# Side-chain replacements in an antibody Fv against a glyoxalase-like protein

The target was a glyoxalase-like domain-containing protein from Propionibacteriales.

Target sequence: MVKIAAVCLHGEDWRRGARFWAEALGYAPHPEAEDVLVPPDGDGPFLAVYGDATHLDLSTSGPEEQQAEIARLESIGAERVPDWPYPKGADFVVMRDPVGNLFCVLDHD

Starting Fv, with heavy (HC) and light (LC) chains each numbered sequentially: VH: QVQLKESGPGLVAPSQSLSITCTVSGFSLTLFRVNWVRQPPGKGLEWLGMIGRYGRPSYNSALKSRLSISKDNSKSQVFLKMNSLHTDDTARYYCARQSKGALDYWGQGTTLTVSS VL: DIQMTQSPASLSASVGETVTITCRASGNIKSFVAWYQQKQGKSPQLLVYYASNLGDGVPSRFSGSGSGTQYSLKINSLQPEDFGSYYCQHNYSPPYTFGGGTKLEIK

This is the structural model for those sequences.
Amino acid sequence: MVKIAAVCLHGEDWRRGARFWAEALGYAPHPEAEDVLVPPDGDGPFLAVYGDATHLDLSTSGPEEQQAEIARLESIGAERVPDWPYPKGADFVVMRDPVGNLFCVLDHD
Amino acid sequence: QVQLKESGPGLVAPSQSLSITCTVSGFSLTLFRVNWVRQPPGKGLEWLGMIGRYGRPSYNSALKSRLSISKDNSKSQVFLKMNSLHTDDTARYYCARQSKGALDYWGQGTTLTVSS
Amino acid sequence: DIQMTQSPASLSASVGETVTITCRASGNIKSFVAWYQQKQGKSPQLLVYYASNLGDGVPSRFSGSGSGTQYSLKINSLQPEDFGSYYCQHNYSPPYTFGGGTKLEIK
């Protein structure tokens, strides 16, 4: 079953956004990637504040679970986005929920 | 168009620290993991570590106490640090993009010589 | 940690021969194995991923096979440009260790 790995936010001034959300949520910047905010006790998903569009990233345990979960999500009303401009070698899949919200299904955590 | 390029100091004295920067283009570090691999002269490839999409690193078990990997997604840079250098750390150091578990694009590598 | 034992360490063969390089993993890696070619003075290049899938632009004379703990890279009809070193690597779980390598020399 997929899990929310991250909530990803769009933001041009991501450093200002990171300061706001760190204070608002009590999160801290990840020491190895400062645009990723981490909850203090490891509960809940990450908040990624650098990126182009607001979306969810959903994790799986590997490519076998990824494909099974994509099929299951399609059976309950999700759809793959046609003609998404994937970078070469992409191992994630971009989808919409039944009302059009974008999310990614990853092949790993 | 996917490219990775390592930049490092070239020559470092024993007991000092190494810092190498991998600058990437043609892909986003928010979407792909990056690995570090080294190769001593005339020897095989040694996996050093990697950094995931959300900043979680993994390290070679024998070197873990001396290694640190981090990144700046907005600058498209991945950083390798190694402390307490020995002459045995003399090698060519590569960064490589991970795709479908494998390393599909490699930088040209940068040579580190550890010598007094 | 899973170790990869690669054999042979070196190999000499003539153009047109078929050669096989093997890797044994110390635990079941469920086909999460890649093979790389490294020509003298160059960076490694991906040949095979997930045990048997050819990387982009890799000639069909290369093939990978195996399951569980035993994996092989086969080169049919060896060409002059195939000399160099070959490495296996598992990517089942970190650390992603390499095999010791195979140096292939063309007679």

All structures and changes in binding described here were computed, not measured.

## 1. HC R97K

HC R97, in CDR-H3, hydrogen-bonded to the backbone of target K88. Replacement with lysine seemed to diminish predicted affinity sharply. No reliable complex emerged. Lysine kept the charge, so arginine's reach or hydrogen-bonding geometry probably mattered.

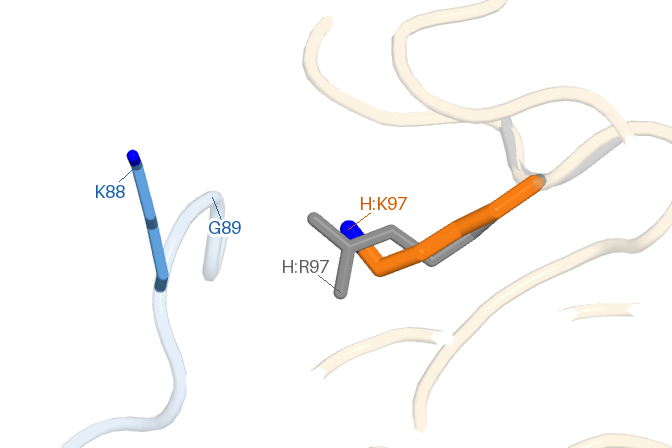
HC R97K overlaid on the earlier pose, with the old side chain gray, the new one orange and target K88 and G89 blue. The close-ups each come from a single predicted structure, whose polar contacts are dashed; the discussion ignores those that don't recur across predictions.

## 2. HC R33Q

HC R33, in CDR-H1, rested against target H108. After HC R33Q, the binder showed a large predicted loss in affinity relative to the current lead, still the starting design. It could not be placed with confidence, perhaps because glutamine is shorter and offers no charge to this acidic stretch of the target.

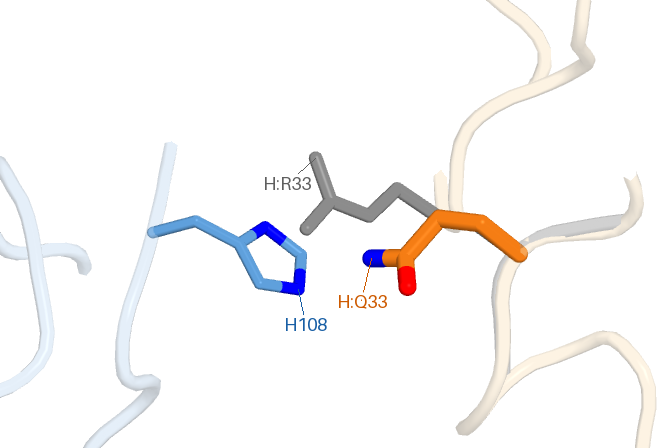
HC R33Q overlaid on the earlier pose beside target H108.

## 3. HC S99L

HC S99, in CDR-H3, lay against target G89 and hydrogen-bonded to its backbone. With leucine, the prediction was for greatly weakened binding. The binding mode was unresolved. Leucine lacks the hydroxyl and may have been too bulky so near the target backbone.

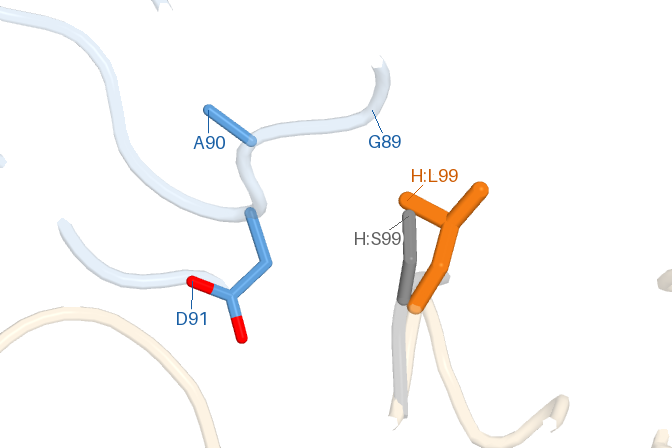
HC S99L with target G89, A90 and D91.

## 4. HC T30Y, HC S99L and LC D56E

HC T30 in CDR-H1 touched target Y50, HC S99 engaged target G89, and LC D56 in CDR-L2 formed a salt bridge with target K88. Modelled binding with the three replacements worsened markedly, leaving no dependable structure. HC S99L had been damaging alone, so the other two could not be judged.

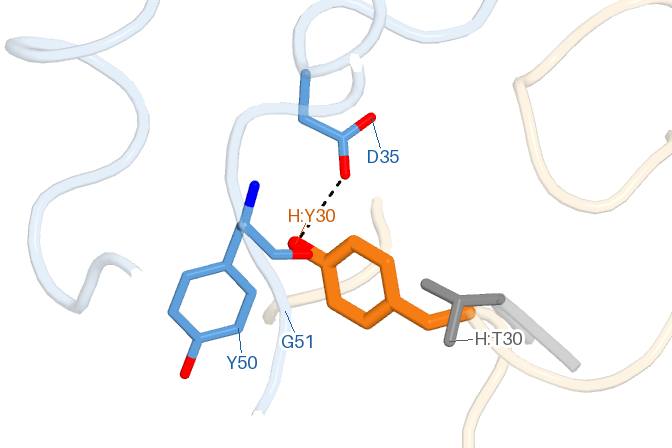
HC T30Y with target D35, Y50 and G51.

## 5. HC R56L, HC R97N and LC F32L

HC R56 in CDR-H2 paired with target D109, HC R97 bonded to target K88, and LC F32 in CDR-L1 contacted target P63. The replacements yielded a binder predicted to grip far less firmly than the current lead. Its placement was uncertain. Losing HC R97 was a plausible cause, given variant 1, but was not isolated here.

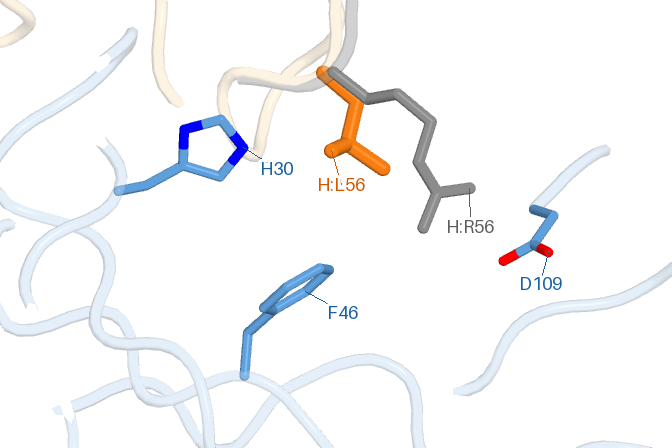
HC R56L with target H30, F46 and D109.

## 6. HC F32M

HC F32, in CDR-H1, lay across target P87, G89 and A90. In silico, methionine lowered affinity substantially. No convincing complex formed, suggesting that a flexible chain could not stand in for a flat ring against this loop.

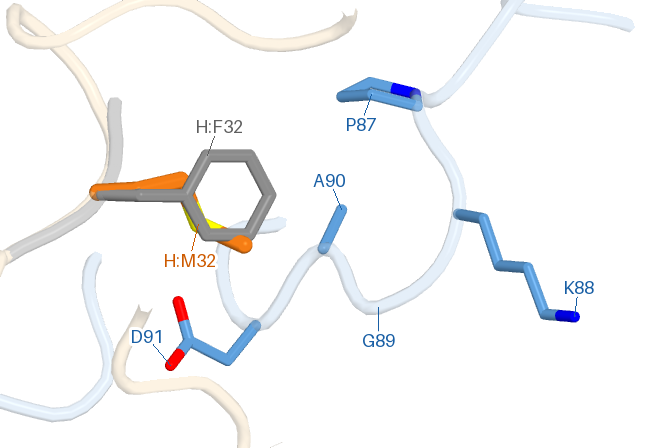
HC F32M overlaid on the earlier pose beside target P87 through D91.

## 7. HC L31Q, HC S99T and HC K100R

HC L31 in CDR-H1 touched target F92. In CDR-H3, HC S99 bonded to target G89, and the HC K100 backbone to target D91. Together, the replacements appeared to enhance predicted affinity, and this variant became the current lead.

HC Q31 stayed against target F92. Both CDR-H3 residues kept their hydrogen bonds and added others, HC T99 to target D91 and HC R100 to the backbone of target G89 and A90. Elsewhere, HC R53 bonded to the target H108 backbone and LC Y50 to target E64, while HC R33 left target H108. The richer polar network may have helped, although this variant alone could not apportion credit.

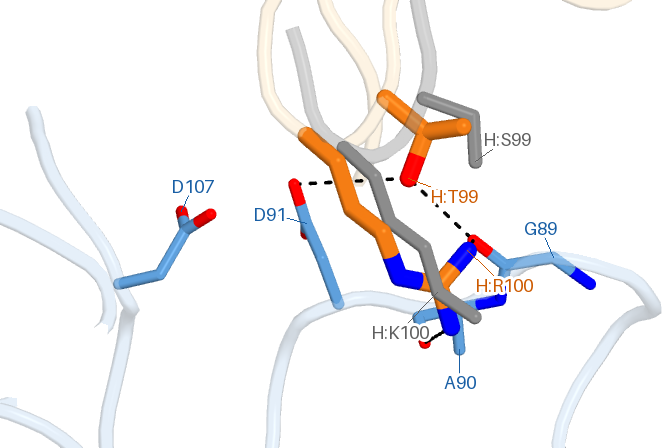
HC K100R and HC S99T with target G89, A90, D91 and D107.

## 8. HC R56Q

In the current lead, HC R56 only grazed target H30 and F46. After HC R56Q, the binder showed a gain in computed affinity, and the replacement was carried forward. Glutamine merely brushed target H30, so the contacts did not explain the gain. Shedding a poorly paired charge may have contributed.

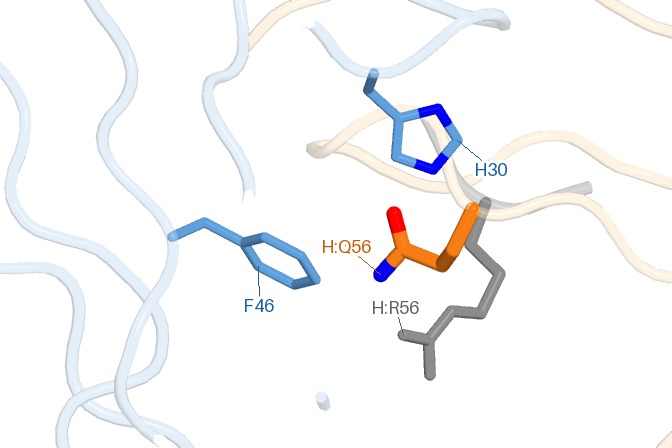
HC R56Q with target H30 and F46.

## 9. HC R53Y

HC R53, in CDR-H2, formed a salt bridge with target D91, leaned on target L106 and bonded to the target H108 backbone. For tyrosine, the prediction was much weaker binding than the current lead's.

The ring contacted and hydrogen-bonded to target H108. LC D56 paired with target K88, while LC Y50 lost target P63. The new contacts apparently could not make up for losing the salt bridge to target D91 and the packing against L106.

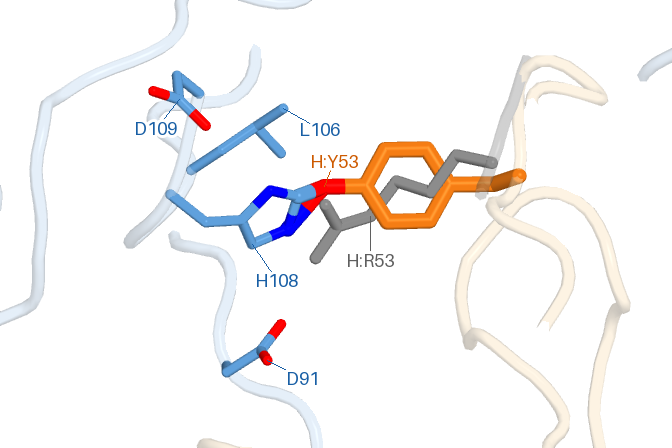
HC R53Y with target D91, L106, H108 and D109.

## 10. HC Q31H, HC G55L and LC D56S

HC Q31 contacted target F92, the backbone of HC G55 in CDR-H2 bonded to target H30, and LC D56 skimmed target K88. Predicted binding with these replacements worsened greatly.

HC H31 still met target F92, HC L55 exchanged the target H30 bond for contact with target D109, and LC S56 had no lasting partner. HC D72 gained a salt bridge with target R15, and LC Y50 lost target P63. A side chain in place of glycine may have displaced CDR-H2, though the other replacements could also have been responsible.

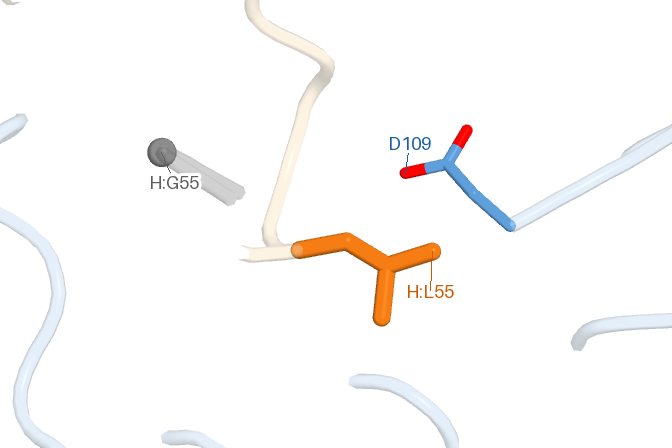
HC G55L beside target D109, with the old binder overlaid on the new pose.

## 11. HC Q31L

This replacement restored the original leucine where HC Q31 met target F92. It yielded a binder expected to hold the target far less firmly than the current lead. No trustworthy pose was found. Glutamine therefore mattered in this background, although the contacts did not show why, since leucine had also touched target F92 in the starting design.

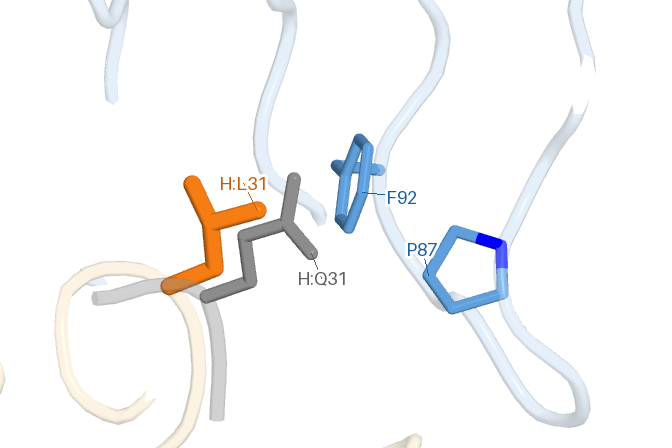
HC Q31L overlaid on the earlier pose beside target P87 and F92.

## 12. HC G55Y

HC G55 hydrogen-bonded through its backbone to target H30. In silico, tyrosine lowered affinity steeply.

It lay against target H30 and E32 and bonded to the latter. Salt bridges appeared from HC R53 to target D109 and from HC D72 to target R15, and HC T99 settled against target G89. As with leucine, however, the backbone bond disappeared, suggesting that the loop shape allowed by glycine outweighed added contacts.

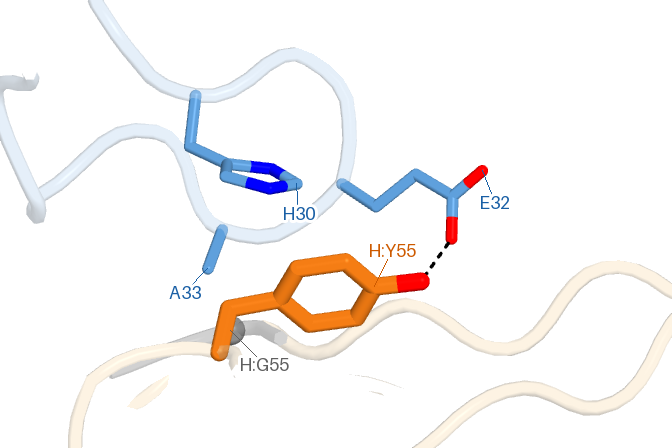
HC G55Y with target H30, E32 and A33.

## 13. HC F32D, HC Y54R and LC F32L

HC F32 covered target P87, G89 and A90, and LC F32 touched target P63. HC Y54, in CDR-H2, nestled among target A5, A6, V36 and F46 and bonded to target D57. The replacements seemed to diminish modelled affinity severely, and no pose was reliable. Putting charges on two largely nonpolar patches was a likely cause, though individual effects were not separated.

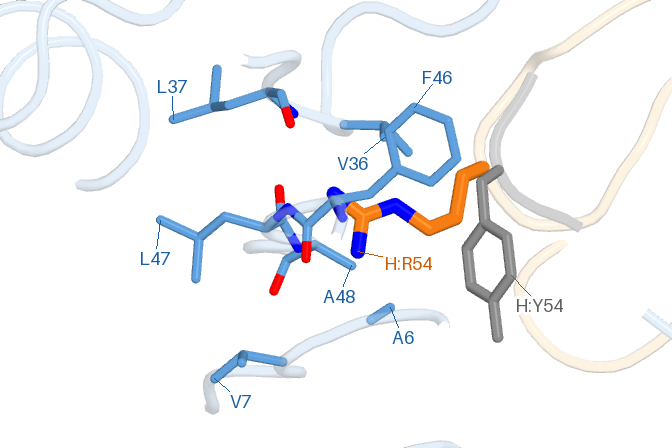
HC Y54R overlaid on the earlier pose near target A6, V36, F46 and A48.

## 14. LC F32R

LC F32 sat against target P63, in a helix. After LC F32R, the binder showed a predicted gain in affinity and became the current lead. Arginine formed a salt bridge with neighbouring target E64, and HC R33 regained contact with target H108. Charge pairing probably suited this site better than a ring against proline.

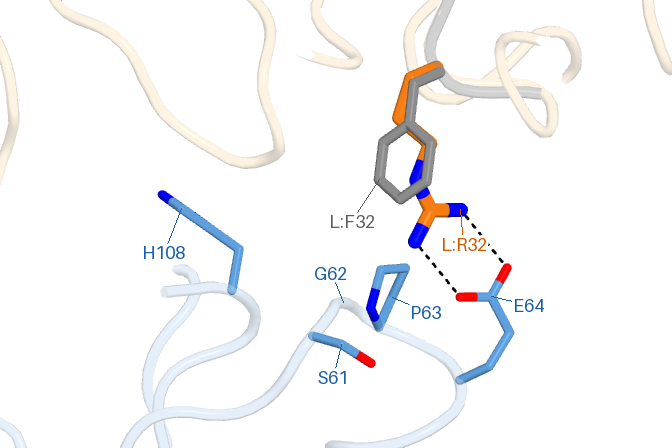
LC F32R with target S61 through E64 and H108.

## 15. HC R33D, HC R53V and HC Y54Q

HC R33 bonded to target H108, HC R53 engaged target D91 and L106, and HC Y54 contacted target A5, A6, F46 and D57. The prediction for this combination was greatly weakened binding. Its geometry remained undetermined. It probably suffered from losing both an aromatic ring and positive charge facing an acidic surface.

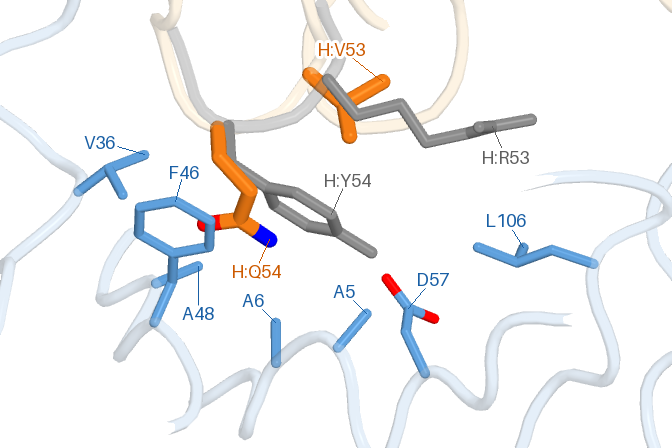
HC Y54Q and HC R53V overlaid on the earlier pose near target A5, A6, F46, D57 and L106.

## 16. HC Y54F

HC Y54 lay on target strand residues A5, A6, F46 and D57, hydrogen-bonding to the last. Predicted binding with phenylalanine held about level, and the current lead kept tyrosine.

The ring retained its neighbours and added target L106, but no longer bonded to target D57. LC R32 gained contact with target P63, and HC R33 lost its hydrogen bond to target H108. Ring packing thus appeared more important than the hydroxyl.

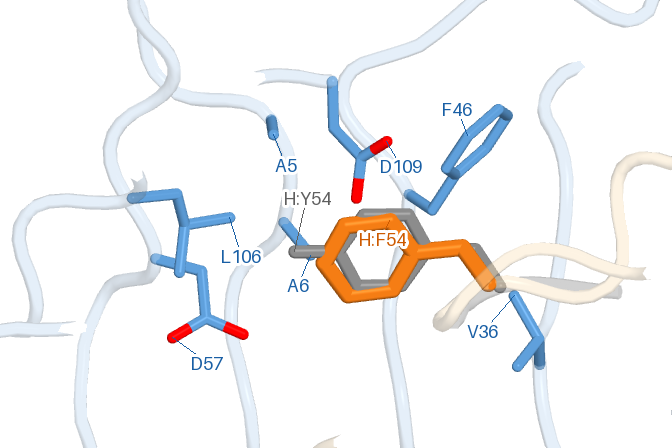
HC Y54F with target A5, A6, F46, D57 and L106.

## 17. HC I51E, HC R53E and HC Y54N

In CDR-H2, HC I51 touched target E32, HC R53 engaged target D91 and L106, and HC Y54 covered the strand patch. The replacements yielded a binder predicted to grip much less firmly. No credible complex was obtained. The glutamates may have been repelled by target E32 and D91, while asparagine was probably too small and polar to replace the ring.

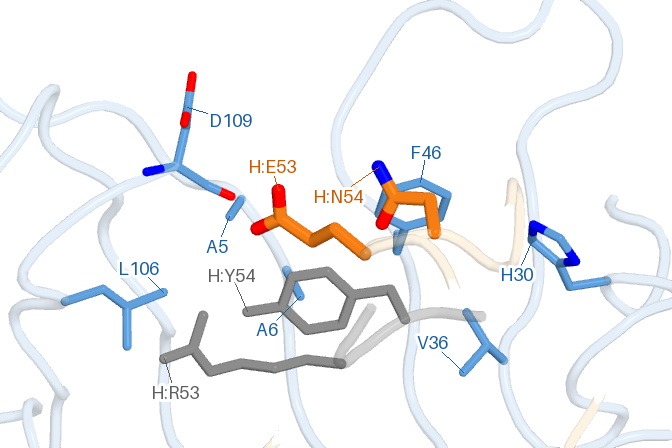
HC Y54N and HC R53E overlaid on the earlier pose near target A5, A6, F46, L106 and D109.

## 18. HC F32Y

HC F32 still rested on target P87, G89 and A90. In silico, tyrosine lowered affinity considerably. The ring kept target P87 and A90 but traded G89 for F92. HC R100 gained packing against target G89, and HC R33 lost its bond to target H108. The added hydroxyl may have shifted a closely fitted ring.

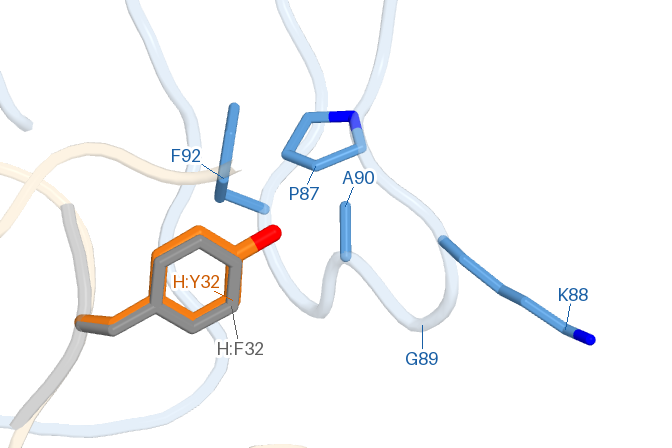
HC F32Y with target P87 through A90 and F92.

## Final design and target preferences

The best design was variant 14, carrying HC L31Q, R56Q, S99T and K100R with LC F32R. Its predicted binding was far better than that of the start.

Final sequence: VH: QVQLKESGPGLVAPSQSLSITCTVSGFSLTQFRVNWVRQPPGKGLEWLGMIGRYGQPSYNSALKSRLSISKDNSKSQVFLKMNSLHTDDTARYYCARQTRGALDYWGQGTTLTVSS VL: DIQMTQSPASLSASVGETVTITCRASGNIKSRVAWYQQKQGKSPQLLVYYASNLGDGVPSRFSGSGSGTQYSLKINSLQPEDFGSYYCQHNYSPPYTFGGGTKLEIK

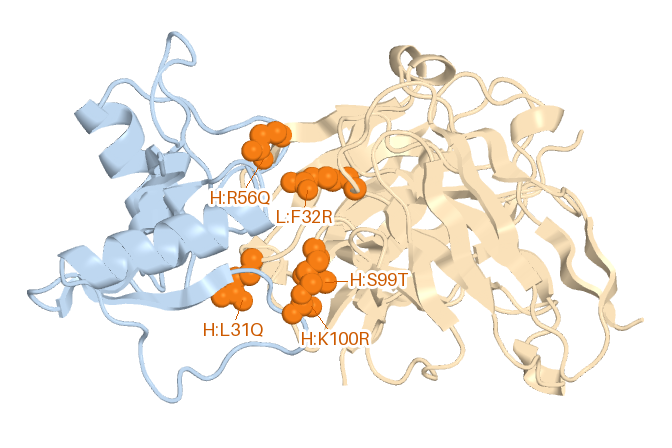
The final complex, with the target pale blue, the binder pale orange and side chains that differ from the start as orange spheres.

The predictions favored two aromatic anchors: phenylalanine at HC 32 against the target P87–A90 loop, and tyrosine or phenylalanine at HC 54 on the strands. Around them they favored arginines, with HC 33 at target H108, HC 53 at target D91, HC 97 at the target K88 backbone and LC 32 at target E64. Glutamine was preferred at HC 31 and HC 56. HC T99 and R100 added hydrogen bonds along target G89–D91, though neither replacement was tested alone. Framework residues HC S70, K71, N73 and S74 also met the target but were never varied.

The predictions disfavored bulky replacements for HC G55, leucine at HC 99, and combinations that removed the rings or placed acids near the target's own. Even the conservative HC R97K and HC F32Y carried large predicted costs.